# Interface mutations in a minibinder against a bacterial CBS domain-containing protein

The target was a bacterial CBS domain-containing protein: MNGHNRKISTIVKDQYLVKLRPTDTVQAACLRMCEQGVGAVLVTDSLRHLKGIFTGRDAVRLISTGNNPAETLLEDAMTRNPDTVAPDQQAVEALHMMCDGGYRHLPVIEDGKVVGVLSRRDFKGLELDKFEDRQSLWERIC

The starting binder had the sequence: DEEIRRLFARIAEDEDEVEAAMYASAYSLVYGSGSPEARERLRRVAGDRRAFLRFLAELFPSPEIRRAARRLLD

Computed backbone of the complex, before any changes:
């Protein structure tokens, strides 16, 4: 098997996705993330198009700036139009994007629809070994 | 209020996304519940991370949140 060229589709094929609407509250997103043990929700419209992503860190930052999650809509707090990847791309490419852009989550889109989300927890073994080499250099430069 | 904001700013820097969501969920329930007793307790513990995490563990009976809070206490 080709350990250093694992495809994104292999990682996401059995994922459960938490999807919410732009008009749902940040509080609703936090509760769903907690219940499902995930660090992000995907914000989609009624046609299942990706509108944004919202993470646990986004929620904590909202609180730290004095905002009320129960009164804040996802459309007002989410990261709009996040970068995405396709399931037929290599996993190491997604890891590089996440490192370069500072993303901890990266939505996976196929044919205009959300089919998965990558997190740093999804990368093990060979991809992480290559990333660790770059991460050491990255931390010295940054 | 200001102590809570400082605690959450530090959590945003340091914690895993799932654990951050747990903290945000617990805070949202206390803040949004309208319970004067829970809000008053939150104010009393806001400047003390250890006391805050114990409070979160009491507020949520969920085994996942209690376990996460205990890891952060240790």
């Amino acid at each position: 098997m080709n350990g250093h060229n694992r495809k994104i589709s292999t990682i996401v094929k059995d994922q459960y996705l938490v999807k919410l609407r732009p008009t749902d509250t940040v509080q609703a997103a936090c509760l769903r993330m907690c219940e499902q043990g995930v660090g992000a929700v995907l914000v989609t419209d009624s046609l299942r198009h990706l509108k944004g992503i919202f993470t646990g860190r986004d929620a904590v930052r909202l609180i730290s700036t004095g905002n009320n999650p129960a009164e804040t809509l996802l459309e007002d707090a989410m990261t709009r139009n996040p970068d995405t990847v396709a399931p037929d791309q290599q996993a190491v490419e997604a890891l590089h994007m996440m490192c370069d852009g500072g993303y901890r989550h990266l939505p996976v889109i196929e044919d205009g629809k959300v089919v998965g989300v990558l997190s740093r927890r999804d990368f093990k073994g060979l991809e992480l070994d290559k990333f660790e080499d770059r991460q050491s250099l990255w931390e010295r430069i940054c | 209020d200001e102590e809570i904001r400082r605690l959450f700013a530090r959590i945003a820097e340091d914690e895993d996304e799932v654990e951050a969501a747990m903290y945000a969920s617990a805070y949202s329930l206390v803040y949004g519940s309208g319970s004067p007793e829970a809000r008053e307790r939150l104010r009393r513990v806001a400047g003390d991370r250890r006391a805050f995490l114990r409070f979160l563990a009491e507020l949520f009976p969920s085994p996942e949140i209690r376990r996460a809070a205990r890891r952060l206490l240790d």

All structures and changes in binding described here were computed, and none was confirmed by measurement.

## The helical face around target I63 and C30

The first design, binder mutation Y27->E, gave a large loss in predicted affinity against the starting binder, which served as the reference. The tyrosine, on helix 2, had rested against target I63, and with glutamate the complex could not be modelled reliably. A charged carboxylate was probably a poor replacement for an aromatic ring beside this hydrophobic side chain.

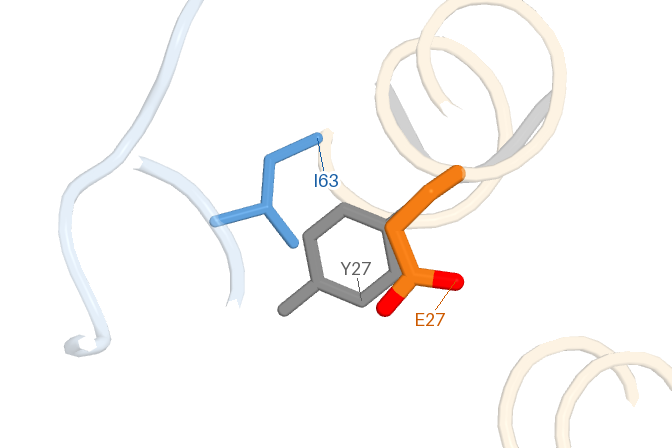
Y27->E beside target I63, with the old side chain in gray, the new one in orange and target residues in blue. In every panel, a dashed line is a polar contact in that particular model; the description keeps to bonds found in a majority of the models.

If tested, F8->I would be expected to come out level with the reference. On helix 1, the phenylalanine had covered target V60, I63 and S64, whereas isoleucine only grazed V60. Binder I11 also lost contact with V60, and binder A12 its backbone hydrogen bond to target R57. The full reach of the ring thus appeared dispensable, although the mutation was not adopted.

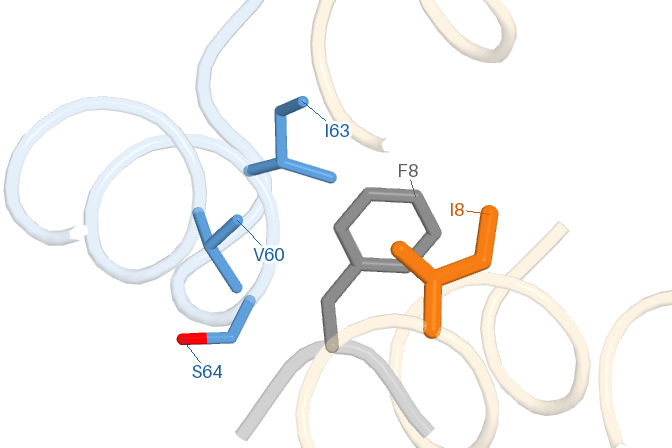
F8->I with target V60, I63 and S64.

Predicted binding remained comparable after S25->W. The serine, on helix 2, had hydrogen-bonded to the backbone of target C30, and tryptophan instead lay against C30 and L31. The added nonpolar contact may have offset the loss of that bond and of the salt bridge from binder D16 to target R121. Serine was retained.

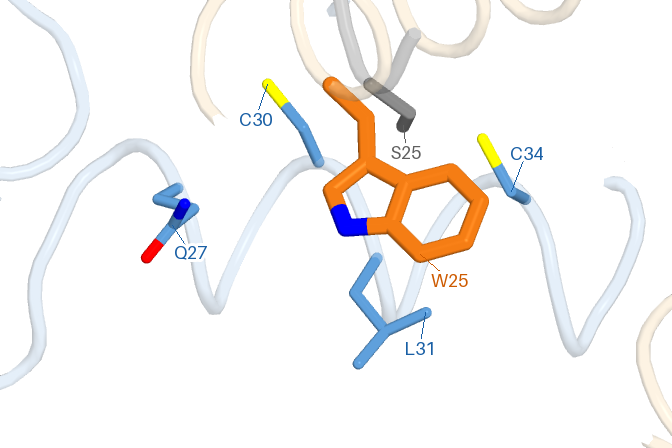
S25->W with target Q27, C30, L31 and C34.

After F8->Q, the computed affinity was far lower, and the design was discarded. No dependable binding arrangement emerged once glutamine replaced the ring that had covered target V60, I63 and S64. Since isoleucine had been tolerated despite making little contact, nonpolar character seemed to matter more at this position than size or aromaticity.

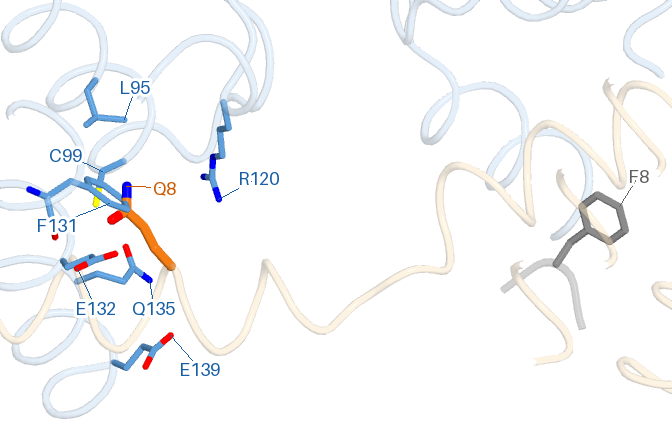
F8->Q laid onto the earlier design's pose, with target residues including L95, C99, R120 and F131.

## The region around target G56 and its flanks

The A20->Q design brought a gain in predicted affinity and became the reference. Alanine, on helix 2, had reached only target G56. Glutamine extended across G56, R57 and V60 and hydrogen-bonded to the R57 backbone, so its length and terminal amide plausibly suited a site offering both packing surface and a polar partner. Nearby, binder E17 exchanged its hydrogen bonds to the backbone of target G56 and R57 for bonds to T55 and H105, which may also have contributed.

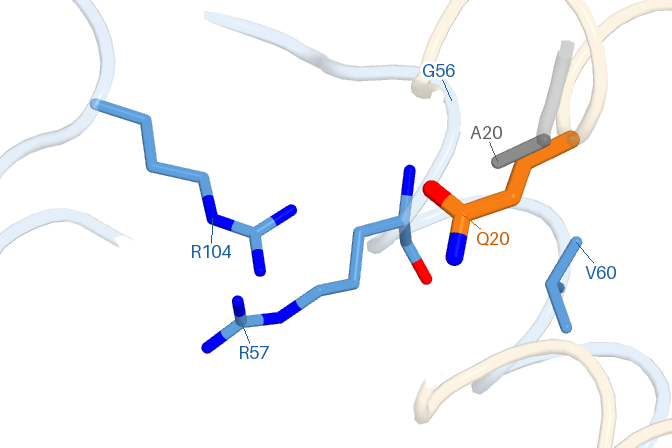
A20->Q with target G56, R57, V60 and R104.

In a test, I4->R would be expected to fall far behind the new reference. The isoleucine, on helix 1, had only brushed target I63, and arginine made similarly faint contact with I63 and G66. Binder R5 and E15 lost contact with target G66 and C142, respectively, while packing was gained elsewhere. These shifts did not explain so large an effect, and isoleucine was kept.

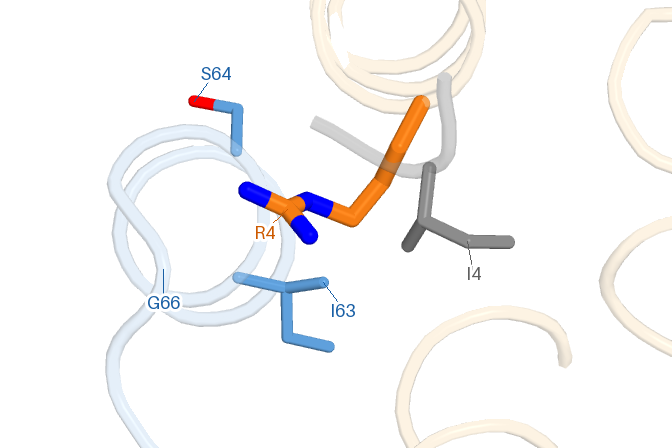
I4->R with target I63, S64 and G66.

Modelled binding was essentially unchanged by V18->Q, which was not carried forward. Near the start of helix 2, glutamine preserved the valine's packing against target loop residues G37 and V38 and added a hydrogen bond to the G37 backbone. The salt bridge between binder D16 and target R121 disappeared, however, perhaps cancelling any benefit.

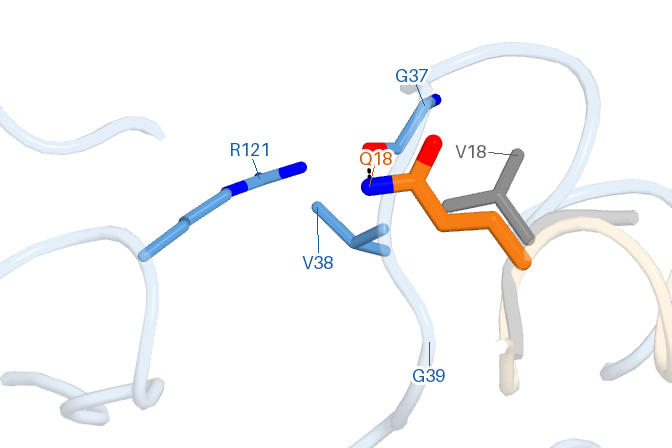
V18->Q with target G37, V38, G39 and R121.

## Helix 2 along the target's Q27 to C34 helix

After A21->I/S28->I/Y31->R, the predicted affinity was much lower, and the reference stood. On helix 2, A21 had sat against target M33 and S28 against target Q27 and P69, while Y31 had no lasting partner. The mutant could not be placed on the target with confidence. Crowding by either isoleucine was conceivable, but this design alone could not separate the mutations.

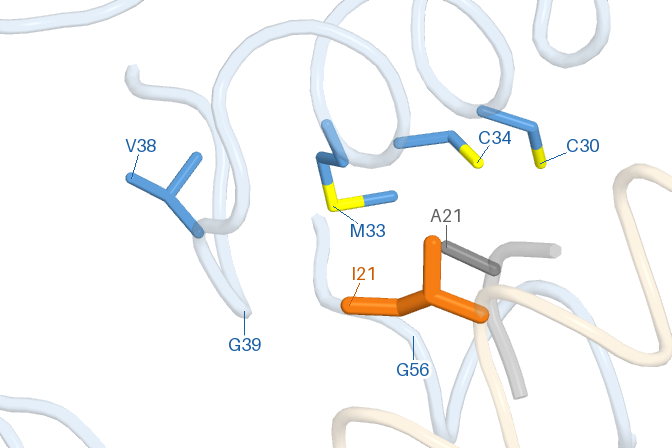
A21->I with target C30, M33, C34, V38, G39 and G56.

The A26->G/S28->I/Y31->R design yielded a predicted affinity gain, and all three mutations entered the reference. Binder I28 kept the serine's contacts with target Q27 and P69 and also reached C30. Binder R31 lightly touched target N68, and position 26 made no steady contact before or after. Elsewhere, binder S25 and F60 gained packing against target C34, while binder A24 and Y27 lost it against target A59 and P69, respectively.

Fuller hydrophobic coverage by I28 was a plausible explanation, although no mutation could be credited individually. Because the preceding design shared S28->I/Y31->R, the comparison cast suspicion on A21->I.

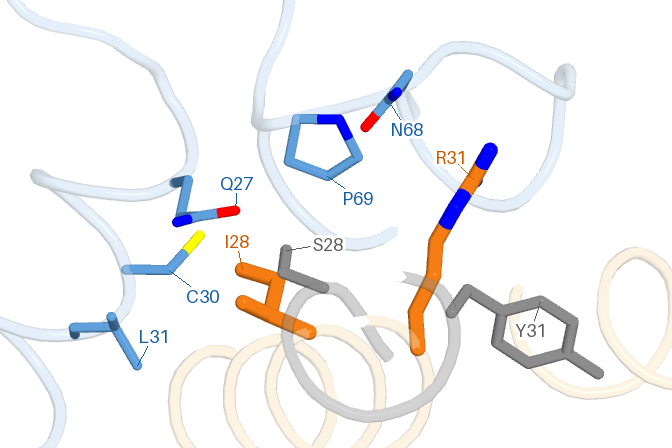
S28->I/Y31->R with target Q27, C30, L31, N68 and P69.

Were G32->Q tested, it would be expected to match this reference. The glycine, toward the end of helix 2, had no stable contact, whereas glutamine hydrogen-bonded to target Q27. Polar groups at the edge of an interface can often bond equally well to water, which may explain the lack of benefit. Glycine stayed in place.

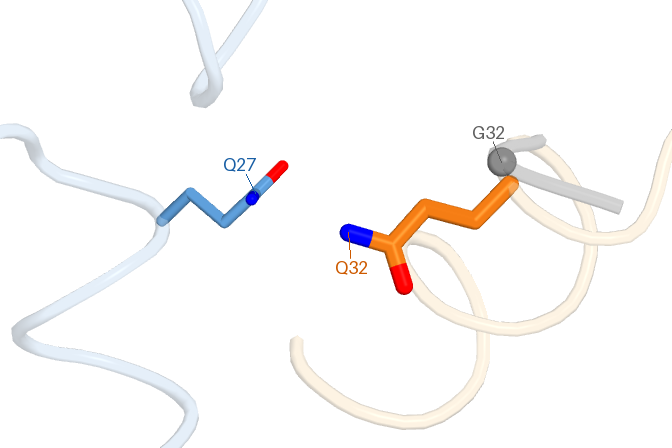
G32->Q with target Q27.

Computed binding also remained comparable after S25->V, leaving the reference unchanged. Valine gave up the serine's hydrogen bond to the target C30 backbone but packed against C30, L31 and C34. Among other shifts, binder E15 gained a salt bridge to target R120 and binder F60 lost contact with target C34. As with tryptophan, nonpolar packing appeared to substitute about evenly for the hydroxyl's bond.

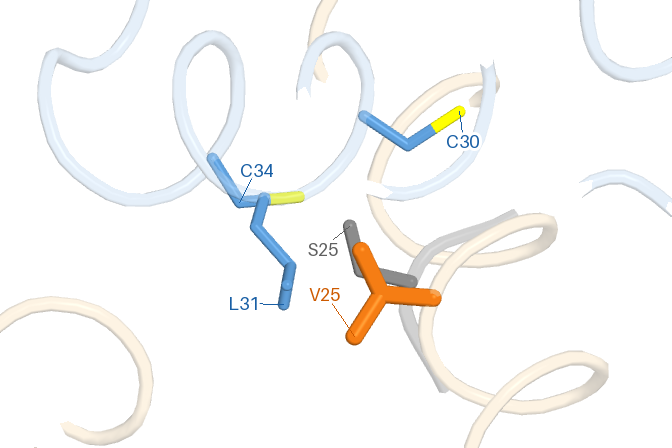
S25->V with target C30, L31 and C34.

## The center of the interface and the patch around target R104

After A24->Y, the modelled affinity was far lower, and the mutation was rejected. The alanine lay midway along helix 2 against target C30, and the tyrosine design produced no reliable complex. The helices probably approached closely enough here to admit a methyl group but not an aromatic ring.

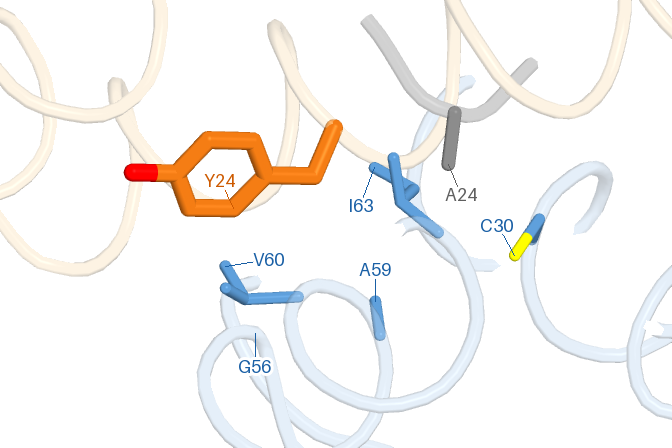
A24->Y with target C30, G56, A59, V60 and I63.

The Q20->S design showed a large loss in predicted affinity, so glutamine was retained. It had spanned target G56, R57 and V60 and bonded to the R57 backbone, whereas with serine the binder's placement became uncertain. Shorter reach was unlikely to be the whole cause, because alanine had supported a defined complex in the starting binder. Serine may also have buried an unsatisfied hydroxyl or destabilized the helix.

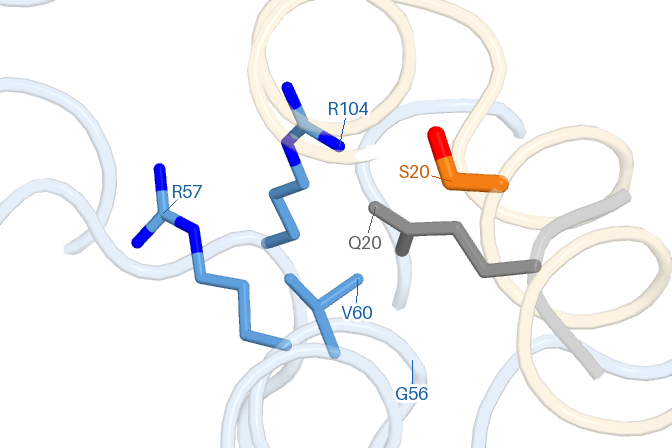
Q20->S with target G56, R57, V60 and R104.

If tested, E17->Y would be expected to trail the reference, and it was set aside. At the start of helix 2, tyrosine touched the same target residues as glutamate: G39, T55, R57, R104 and H105. It lacked the hydrogen bonds to T55 and H105 and the salt bridge to R104, however. This suggested that the basic, polar patch favored a carboxylate over packing alone.

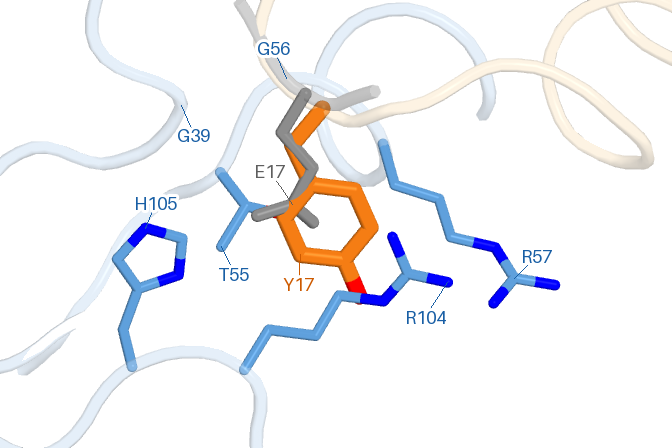
E17->Y with target G39, T55, G56, R57, R104 and H105.

## Target C34 and the surrounding surface

Predicted binding improved after A68->R, which was carried into the reference. The alanine, on helix 5, had made no steady contact, but arginine was long enough to hydrogen-bond to the backbone of target C34. Carbonyls near the end of a helix often lack partners within it, which could make this site well suited to a guanidinium donor. A new salt bridge from binder E15 to target R120 may have helped too, although binder I65 lost contact with target E35.

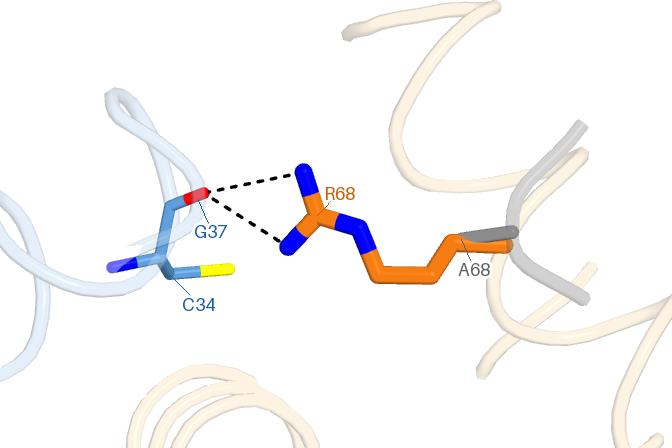
A68->R with target C34 and G37, the old binder laid onto the new pose.

After A21->I alone, the computed affinity was much lower, and alanine was kept. Isoleucine extended the alanine's contact with target M33 to C34 and G56, and binder L29 reached target L31, but binder A24 lost contact with target C30. The branched side chain may have wedged the helices out of their close fit despite touching more of the target. This supported the earlier suspicion about A21->I.

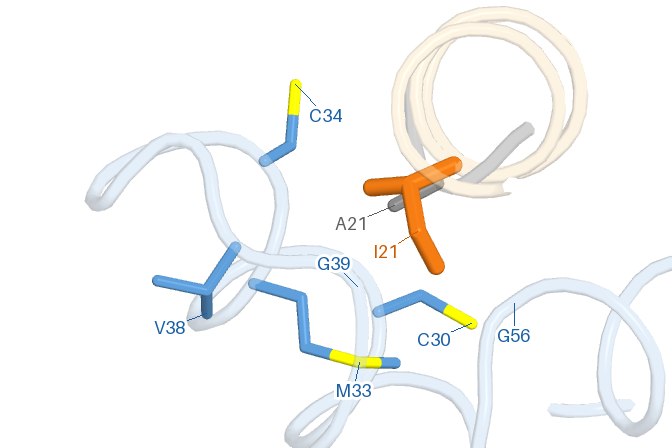
A21->I among target C30, M33, C34, V38, G39 and G56.

The G32->Q mutation, now made on the reference containing R68, gave a large predicted affinity loss and was dropped. Where glycine had no partner, glutamine again bonded to target Q27. This time binder E15 lost its salt bridge to target R120 and binder I28 its contact with target L31, while helix 5 gained packing against target E35 and G37. These changes did not clearly account for the size of the loss, but the mutation's earlier neutrality evidently did not transfer between backgrounds.

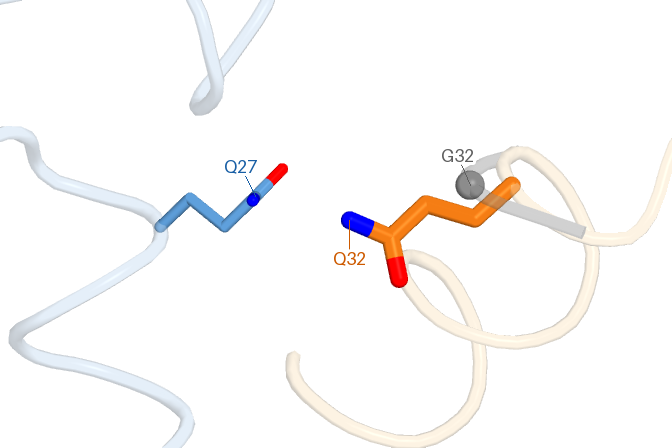
G32->Q beside target Q27.

In a test, E15->G/A21->I/S25->L would be expected to finish far behind the reference, which was retained. In the binder's loop, G15 lost the salt bridge to target R120 and only skimmed R104. Binder I21 met target C34 and G39 instead of M33, and binder L25 lay against target L31 and C34 without the serine's hydrogen bond. Binder D14, D16 and E17 also lost polar bonds to target R104, R121 and T55, respectively. Given its effect alone, A21->I was a likely contributor, though the glycine may also have loosened the loop.

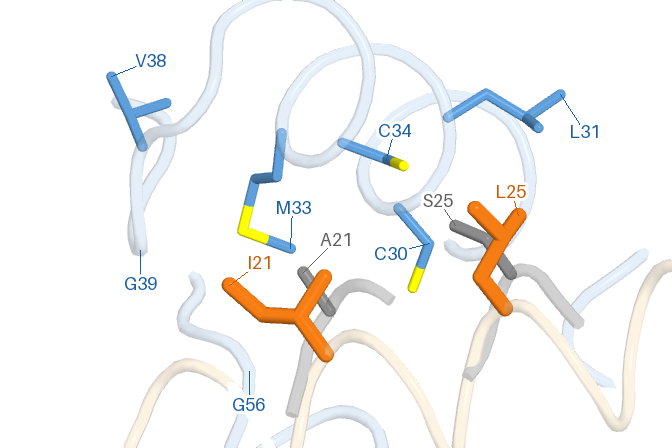
A21->I/S25->L with target residues including L31, M33, C34 and G39.

Modelled binding deteriorated after E17->D/S25->L/G32->Q, and the design was not adopted. The shorter aspartate kept the salt bridge to target R104 but hydrogen-bonded to the G56 and R57 backbone instead of T55 and H105. Binder L25 traded the serine's hydrogen bond for contact with target L31, and binder Q32 bonded to target Q27. The contacts from binder E15 to target R120 and from binder I28 to target L31 were lost, as with G32->Q alone on this reference, so the decline could not be assigned to the aspartate.

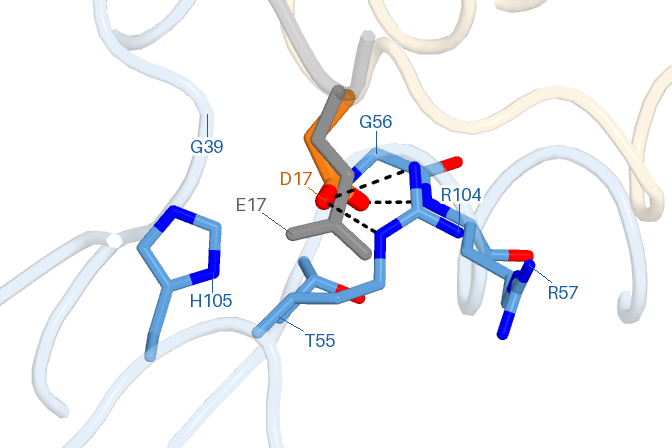
E17->D with target G39, T55, G56, R57, R104 and H105.

## The interface as a whole

The best design carried A20->Q/A26->G/S28->I/Y31->R/A68->R and had the sequence: DEEIRRLFARIAEDEDEVEQAMYASGYILVRGSGSPEARERLRRVAGDRRAFLRFLAELFPSPEIRRRARRLLD

It was predicted to bind far better than the starting binder, and its interface was modelled with confidence.

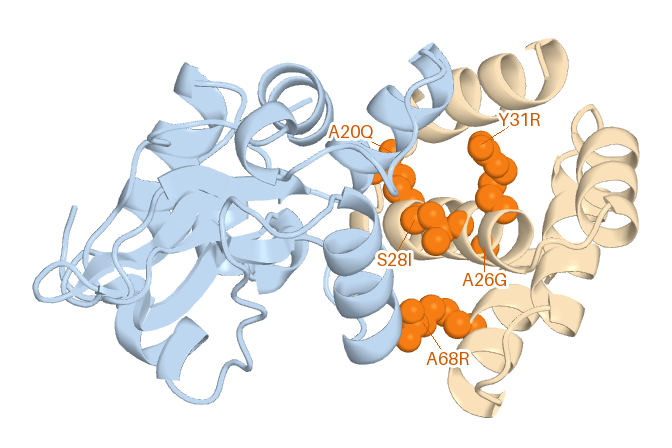
The whole final complex, with the target in pale blue, the binder in pale orange and side chains differing from the start as orange spheres.

Overall, the predictions favored a binder whose helix 2 fitted closely against the target, with small residues at positions 21 and 24 facing target M33 and C30. Around this center they favored hydrophobic side chains: phenylalanine or isoleucine at position 8 near target V60, tyrosine at 27 against target I63, and isoleucine at 28 near target C30 and P69, the last supported only together with binder G26 and R31.

The preferred polar residues had long side chains that reached specific partners. These were glutamate at binder position 17 for target T55, R104 and H105, glutamine at 20 for the target R57 backbone, and arginine at 68 for the target C34 backbone. The binder's acidic loop residues E15 and D16 complemented target R120 and R121, while binder positions 18 and 25 tolerated substitution without predicted benefit.

The predictions disfavored bulk at binder positions 21 and 24, glutamine at 8, glutamate at 27, serine at 20, tyrosine at 17 and arginine at 4, as well as glutamine at 32 once R68 was present. An added contact was not in itself enough to raise predicted affinity, and had to be weighed against the interactions it displaced.